# Side-chain changes in a nanobody designed against CcmI

The target is the C-type cytochrome biogenesis protein CcmI from Acidobacteriota, possibly a single domain of it: MIAGLILAIAAFVYTFWPENSFASQRQKTRLDYLLERKEQLYENLRDLNFEYRAGKYPEEDYAAQRAVLESEAAQLLSEIDYLQQA

The starting nanobody, numbered sequentially along its chain, is: QVQLQESGGGLVQPGGSLRLSCAASGRISSDDSMSWFRQAPGKEREFVATASWSGGGAFYADSVQGRFTVSRDNAKNTVYLQMNSLKPEDTAVYYCAIINIFSPPSGAPYWGQGTQVTVSS

Co-folded model of the target and the binder:
Amino acid sequence: MIAGLILAIAAFVYTFWPENSFASQRQKTRLDYLLERKEQLYENLRDLNFEYRAGKYPEEDYAAQRAVLESEAAQLLSEIDYLQQA
Amino acid sequence: QVQLQESGGGLVQPGGSLRLSCAASGRISSDDSMSWFRQAPGKEREFVATASWSGGGAFYADSVQGRFTVSRDNAKNTVYLQMNSLKPEDTAVYYCAIINIFSPPSGAPYWGQGTQVTVSS
């Protein structure tokens, strides 16, 4: 879990990365990143659900962690939807 | 396929309250995540809140934390957004969205048609 958080933070730090001057190429790269992040979030949700059903989390902790991941997924999917329409 | 219908929008004065509902016509399970978004004229669609599959968990955008409460009634296939202490900045079309978080056929969200909330004196 800590390693996954470190990777997520590192990905956000890449917002300082110098852009190419081609907007369409940048948009495609952004979409690819979001699709990869989506798959990672879904894996994290499946793992959390499996651990909860195995009895490893109190209900309160599961509900809190799940809500956070679901909100990130919802926001990601909204941005993906926007980018795929452009 | 799930069909969503938002309701409960309207005109309200600053400081007032509204409760929005999002009713689903299809089967909704604990594997479905339900969220509220909003879009003001000329702005991008903004995340508002995510309802837990149970009444114990939720996540809110900073701009609405402490003022809005989201809840889910699985028996009625309905999610609610209780909006208190409304401000003119809350004026927007509010949308409900559902995603399947564990077994998505495509992973695409199902969007409702939206309900208008206007906060104005």

All structures and outcomes described here are computational predictions, and no binding has been measured.

## 1. T50→S

Changing T50→S in CDR2 is predicted to be severely damaging. Threonine rests against target E70 and S71, whereas serine, a methyl group smaller, only grazes target A67 and S71. Binder S30 and W53 also lose their hold on target R66, suggesting that the methyl helps seat the surrounding loops. The starting design remains the parent sequence.

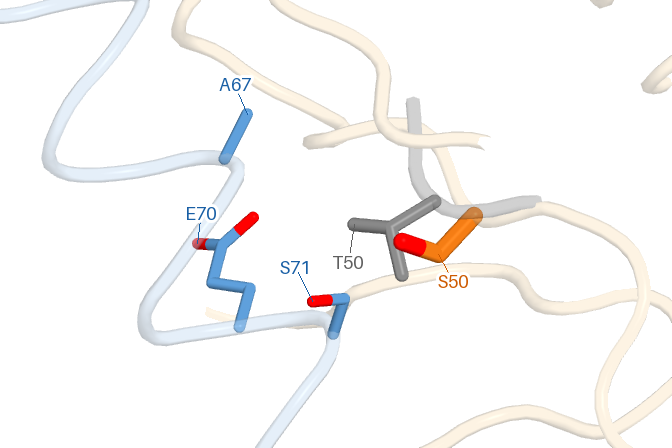
T50→S near target A67, E70 and S71, with the old side chain gray, the new one orange and target residues blue. Here and below, any dashes link polar atoms that lie close in one sampled model; the discussion ignores those that don't recur across predictions.

## 2. F59→I/P109→L

The pair F59→I/P109→L, in CDR2 and CDR3, is expected to help and is carried forward. Isoleucine covers the same target patch as phenylalanine: A67, V68 and S71. Leucine keeps proline's contact with target L77 and extends to D81. Binder D31 replaces S30 in hydrogen bonding to target R66 through the backbone, and adds a salt bridge to it. Neither change can be credited alone.

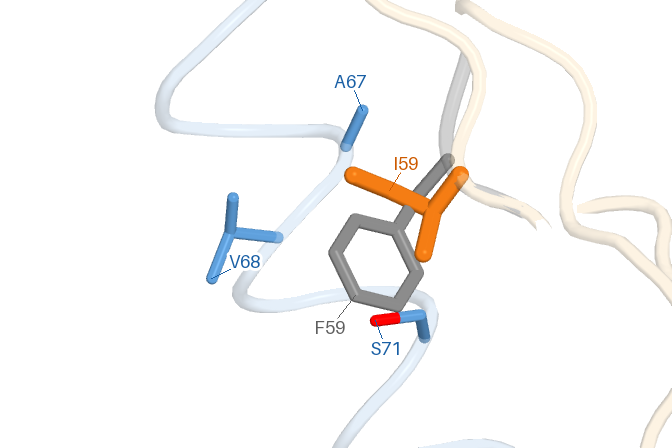
F59→I beside target A67, V68 and S71.

## 3. W53→F/I99→L

Relative to this new parent sequence, W53→F/I99→L is expected to hurt. In CDR2, the smaller ring keeps target Y62 and R66 but trades E59 for A63. In CDR3, leucine keeps target L77 but trades A74 for A73. Binder N100 and I101 also lose contact with target Y42. Both changes preserve hydrophobicity, so shape is the likelier problem, and the pair is dropped.

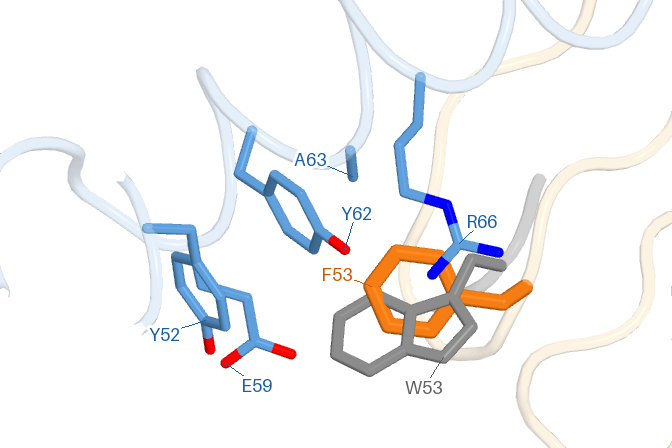
W53→F among target Y52, E59, Y62, A63 and R66.

## 4. G57→D/G107→K

A variant carrying G57→D in CDR2 and G107→K in CDR3 is predicted to be highly damaging. Both glycines lie at the fringe of the interface. Aspartate merely brushes target A67, and lysine finds no lasting partner where glycine skirted target K38, Y42 and L77. The nanobody shifts, losing hydrogen bonds to target R66 and E70. Repulsion from target K38 or reduced loop flexibility could contribute; neither change is kept.

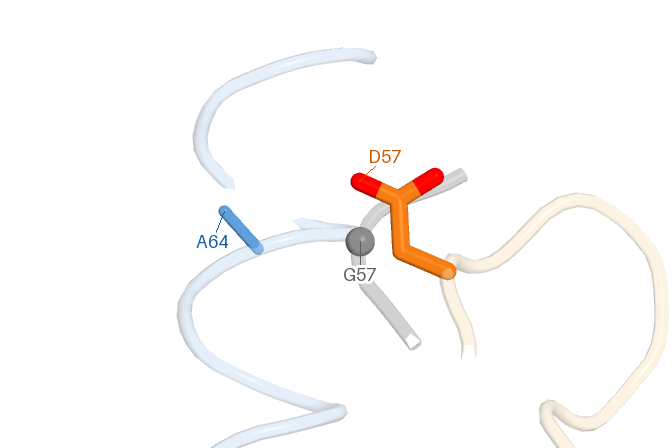
G57→D near target A64.

## 5. S33→N/I101→V

Together, S33→N in CDR1 and I101→V in CDR3 are predicted to be tolerated, with no clear gain. Asparagine preserves serine's hydrogen bond to target E70. Valine retains target L45 and exchanges Y42 for E70, while binder S106 picks up Y42. The main interactions thus appear to survive, and the parent sequence stands.

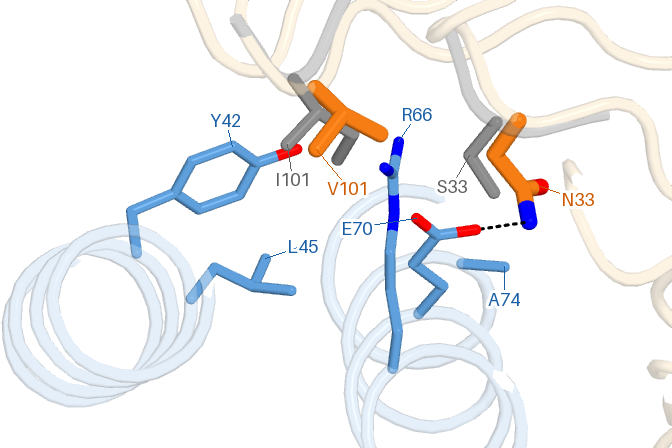
S33→N/I101→V with target Y42, L45, R66, E70 and A74.

## 6. S33→Y

S33→Y is expected to hurt badly. Serine sits directly against target E70 and hydrogen bonds to it; with tyrosine, the nanobody cannot be placed reliably on the target. The ring probably needs more room than this site offers, and serine is retained.

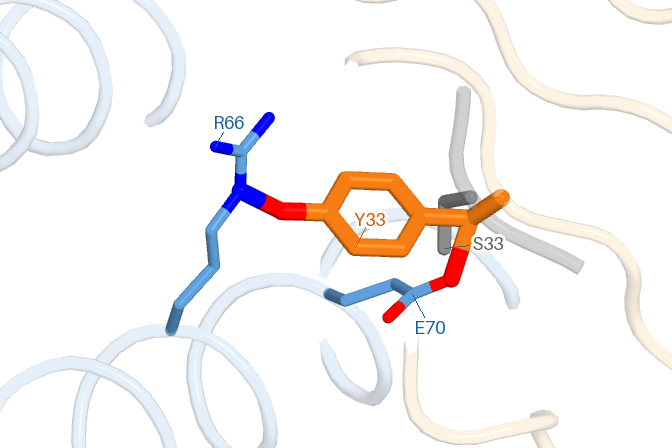
S33→Y beside target R66 and E70.

## 7. L109→T

In CDR3, L109→T is predicted to be strongly damaging. Leucine lies against target L77 and D81, but the shorter, more polar threonine scarcely reaches L77. Hydrogen bonds from binder S33 to target E70 and from binder N100 to target Y42 also disappear. Leucine, which stays, may brace the loop through its nonpolar contact.

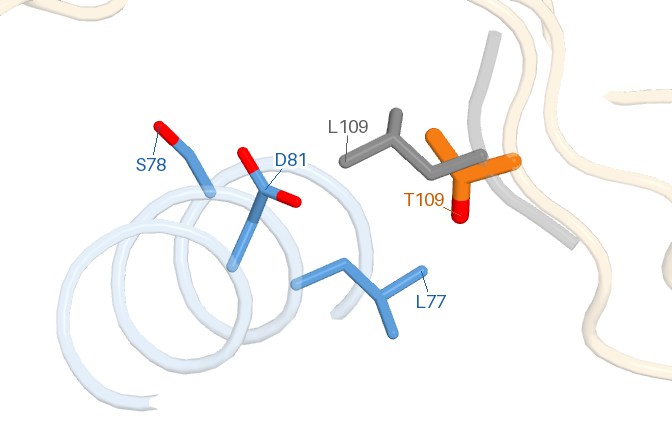
L109→T near target L77, S78 and D81.

## 8. S33→H/A51→Y

The combination S33→H/A51→Y is expected to hurt severely and is discarded. In the parent sequence, serine bonds to target E70, which the CDR2 alanine only just approaches. The variant yields no dependable arrangement of the complex. Crowding by the new rings is plausible, although their effects cannot be separated.

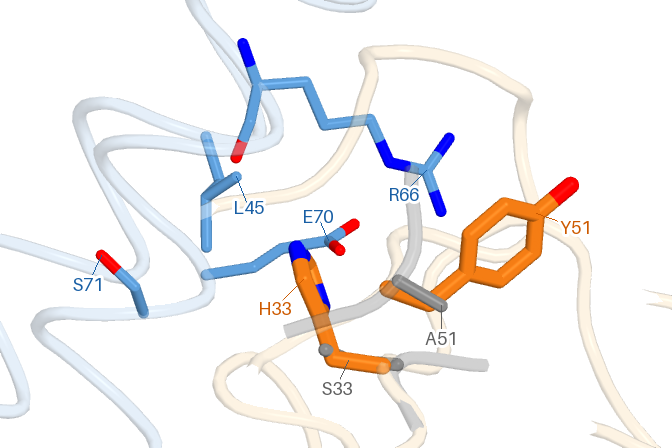
S33→H/A51→Y laid onto the parent sequence's pose, with target L45, R66, E70 and S71.

## 9. N100→E

N100→E in CDR3 is expected to make little difference. Asparagine takes part in a backbone hydrogen bond with target Y42, whereas glutamate makes only glancing contact there. That bond therefore seems dispensable, but with nothing gained the change is not adopted.

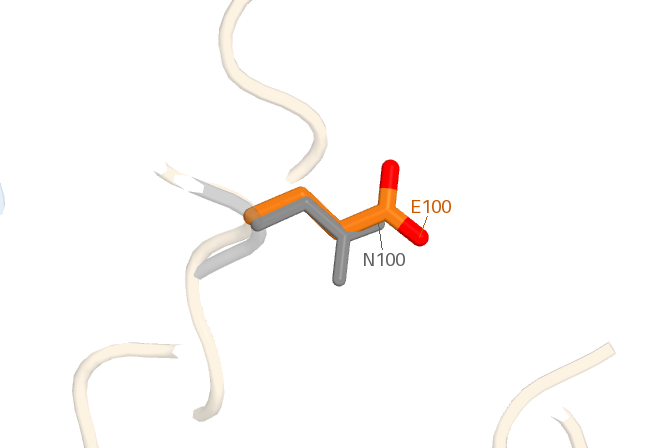
N100→E, with no target residue close enough to be drawn.

## 10. L109→D

For L109→D, the predicted damage is large. Leucine's contacts with target L77 and D81 give way to a complex too uncertain to interpret. Aspartate would bring a negative charge beside both a hydrophobic side chain and another carboxylate. As with threonine, a short polar residue appears ill suited here, and leucine remains.

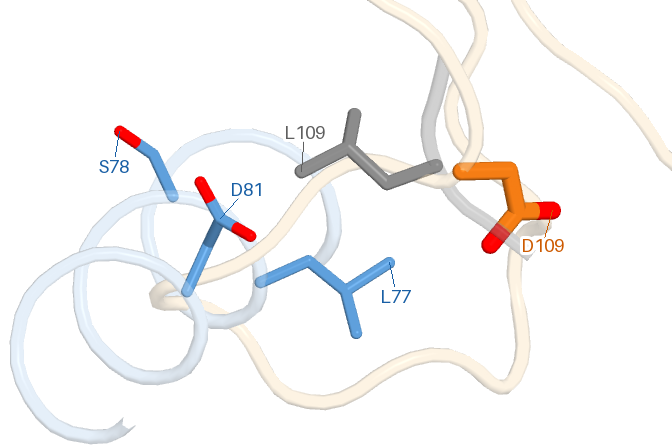
L109→D laid onto the parent sequence's pose, near target L77, S78 and D81.

## 11. S33→A

S33→A is expected to hurt, though less than tyrosine at this position. Alanine still touches target E70 but lacks the hydroxyl to hydrogen bond with it. Binder W53 also loses target E59, while binder G107 gains a backbone hydrogen bond to target Y42. Small size alone thus seems insufficient, and serine is kept.

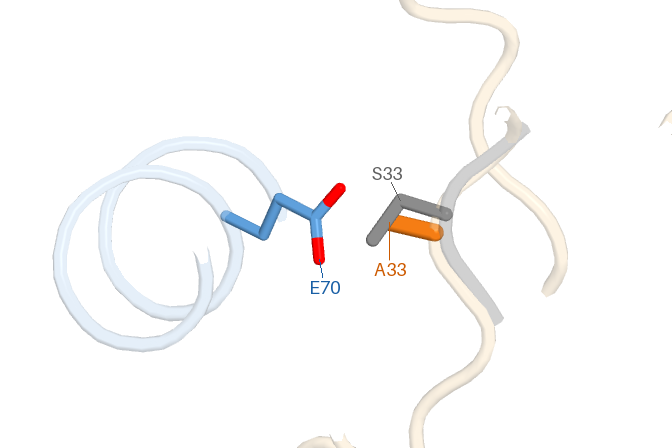
S33→A beside target E70.

## 12. I101→Y

The CDR3 change I101→Y is predicted to be very damaging and is set aside. Tyrosine keeps isoleucine's contacts with target Y42 and L45, adds E70 and A73, and hydrogen bonds to the E70 backbone. However, the bonds from binder S33 to target E70 and from binder N100 to target Y42 are lost. The ring seems to win its contacts at its neighbors' expense.

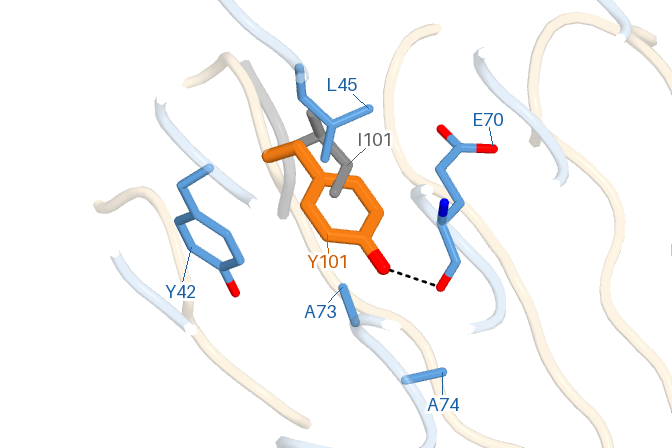
I101→Y among target Y42, L45, E70, A73 and A74.

## 13. G56→S

In CDR2, G56→S is predicted to be advantageous, and this variant becomes the parent sequence. Glycine lightly touches target A63 and A64, while serine has no persistent target partner. Binder W53 also loses target E59, and binder I101 loses target Y42. The contacts do not explain the gain.

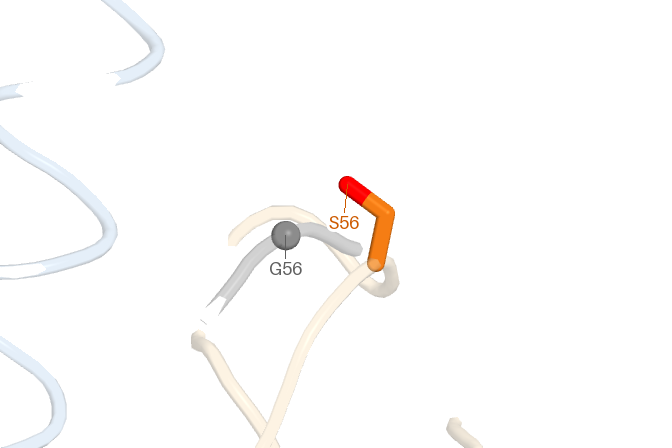
G56→S, with no target residue near enough to be shown.

## 14. T50→Y/S54→N

Introducing T50→Y/S54→N into CDR2 is expected to hurt greatly. Tyrosine keeps target E70 and S71, adds A67 and hydrogen bonds to E70. Asparagine hydrogen bonds to target E59, which serine only skimmed. Meanwhile, binder N100 loses its bond to target Y42, and binder L109 loses target D81. Extra bulk may disturb the overall fit, but either change could be responsible, and both are dropped.

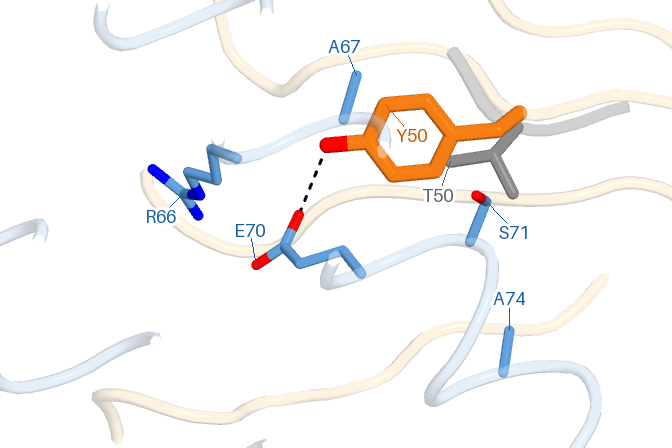
T50→Y with target R66, A67, E70, S71 and A74.

## 15. G107→L

G107→L in CDR3 is expected to help and joins the parent sequence. Where glycine hardly meets target K38, Y42 and L77, leucine nestles against them all. Binder D31 gains a salt bridge to target R53, and binder W53 reaches target Y52 and E59. Filling this largely nonpolar space apparently outweighs the contacts lost by binder N100, F102 and L109 with target Y42, R66 and D81, respectively.

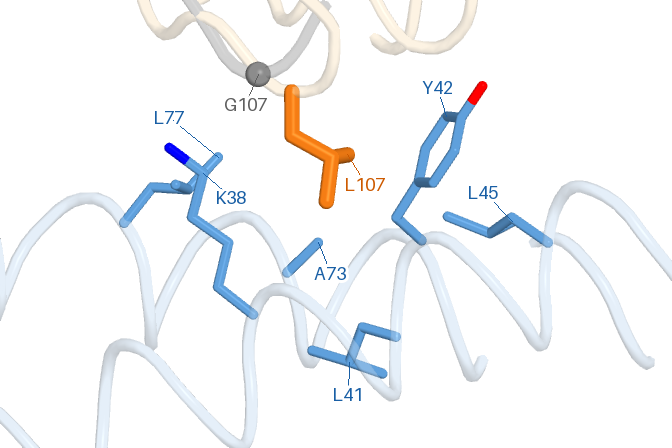
G107→L among target K38, L41, Y42, L45, A73 and L77.

## 16. S33→Q

S33→Q is predicted to be severely damaging and is not retained. Serine's hydrogen bond to target E70 has no identifiable replacement, because the nanobody's position becomes uncertain. Glutamine offers the same amide as the tolerated asparagine on a longer arm, suggesting that length limits what fits here.

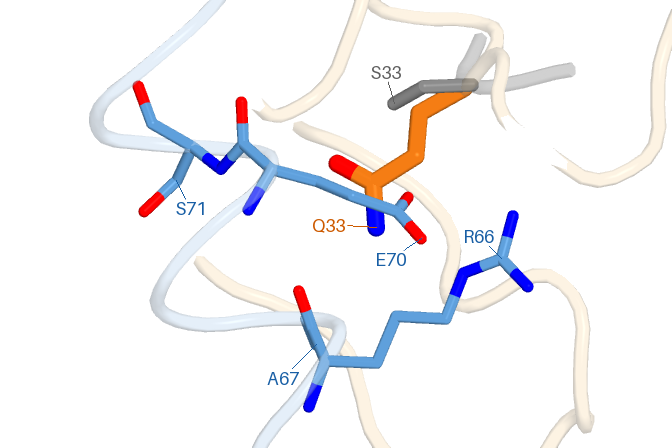
S33→Q laid onto the parent sequence's pose, near target R66, A67, E70 and S71.

## What the predictions favor against CcmI

The best design, from variant 15, carries G56→S/F59→I/G107→L/P109→L: QVQLQESGGGLVQPGGSLRLSCAASGRISSDDSMSWFRQAPGKEREFVATASWSGSGAIYADSVQGRFTVSRDNAKNTVYLQMNSLKPEDTAVYYCAIINIFSPPSLALYWGQGTQVTVSS

It is predicted to be far better than the starting design, and its interface is modelled with confidence.

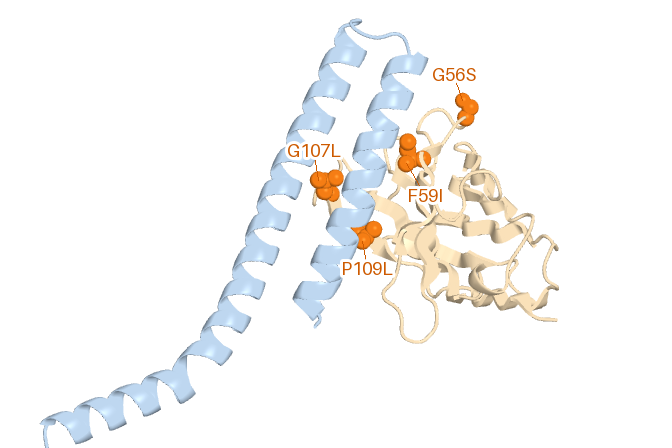
The final complex, with the target pale blue, the binder pale orange and side chains that differ from the start as orange spheres.

The predictions favor a close fit around target E70. Binder position 33 calls for a short hydrogen bond donor: serine, or asparagine as tried alongside I101→V. Alanine gives up the bond, and glutamine and aromatic rings appear too large. At binder position 50, threonine is preferred to serine and to the tyrosine-containing variant.

Nonpolar side chains carry much of the remaining helical surface. Binder L107 fills the space by target K38, Y42 and L77, while binder I99 and L109 also cover L77. Binder I101 and F102 meet target L45, with position 101 favoring a compact aliphatic residue over tyrosine. Binder I59 covers target A67, V68 and S71, and the unvaried framework aromatics F37, F47 and W111 line the target from S71 to D81. Binder W53 spans target Y52, E59, Y62 and R66, and binder D31 supplies a negative charge for target R53 and R66. Serine is favored at binder position 56, without an evident contact to explain it.

The predictions argue against short polar or acidic residues at binder position 109, against charging positions 57 and 107 together, and against added bulk around target E70, even when it brings new hydrogen bonds.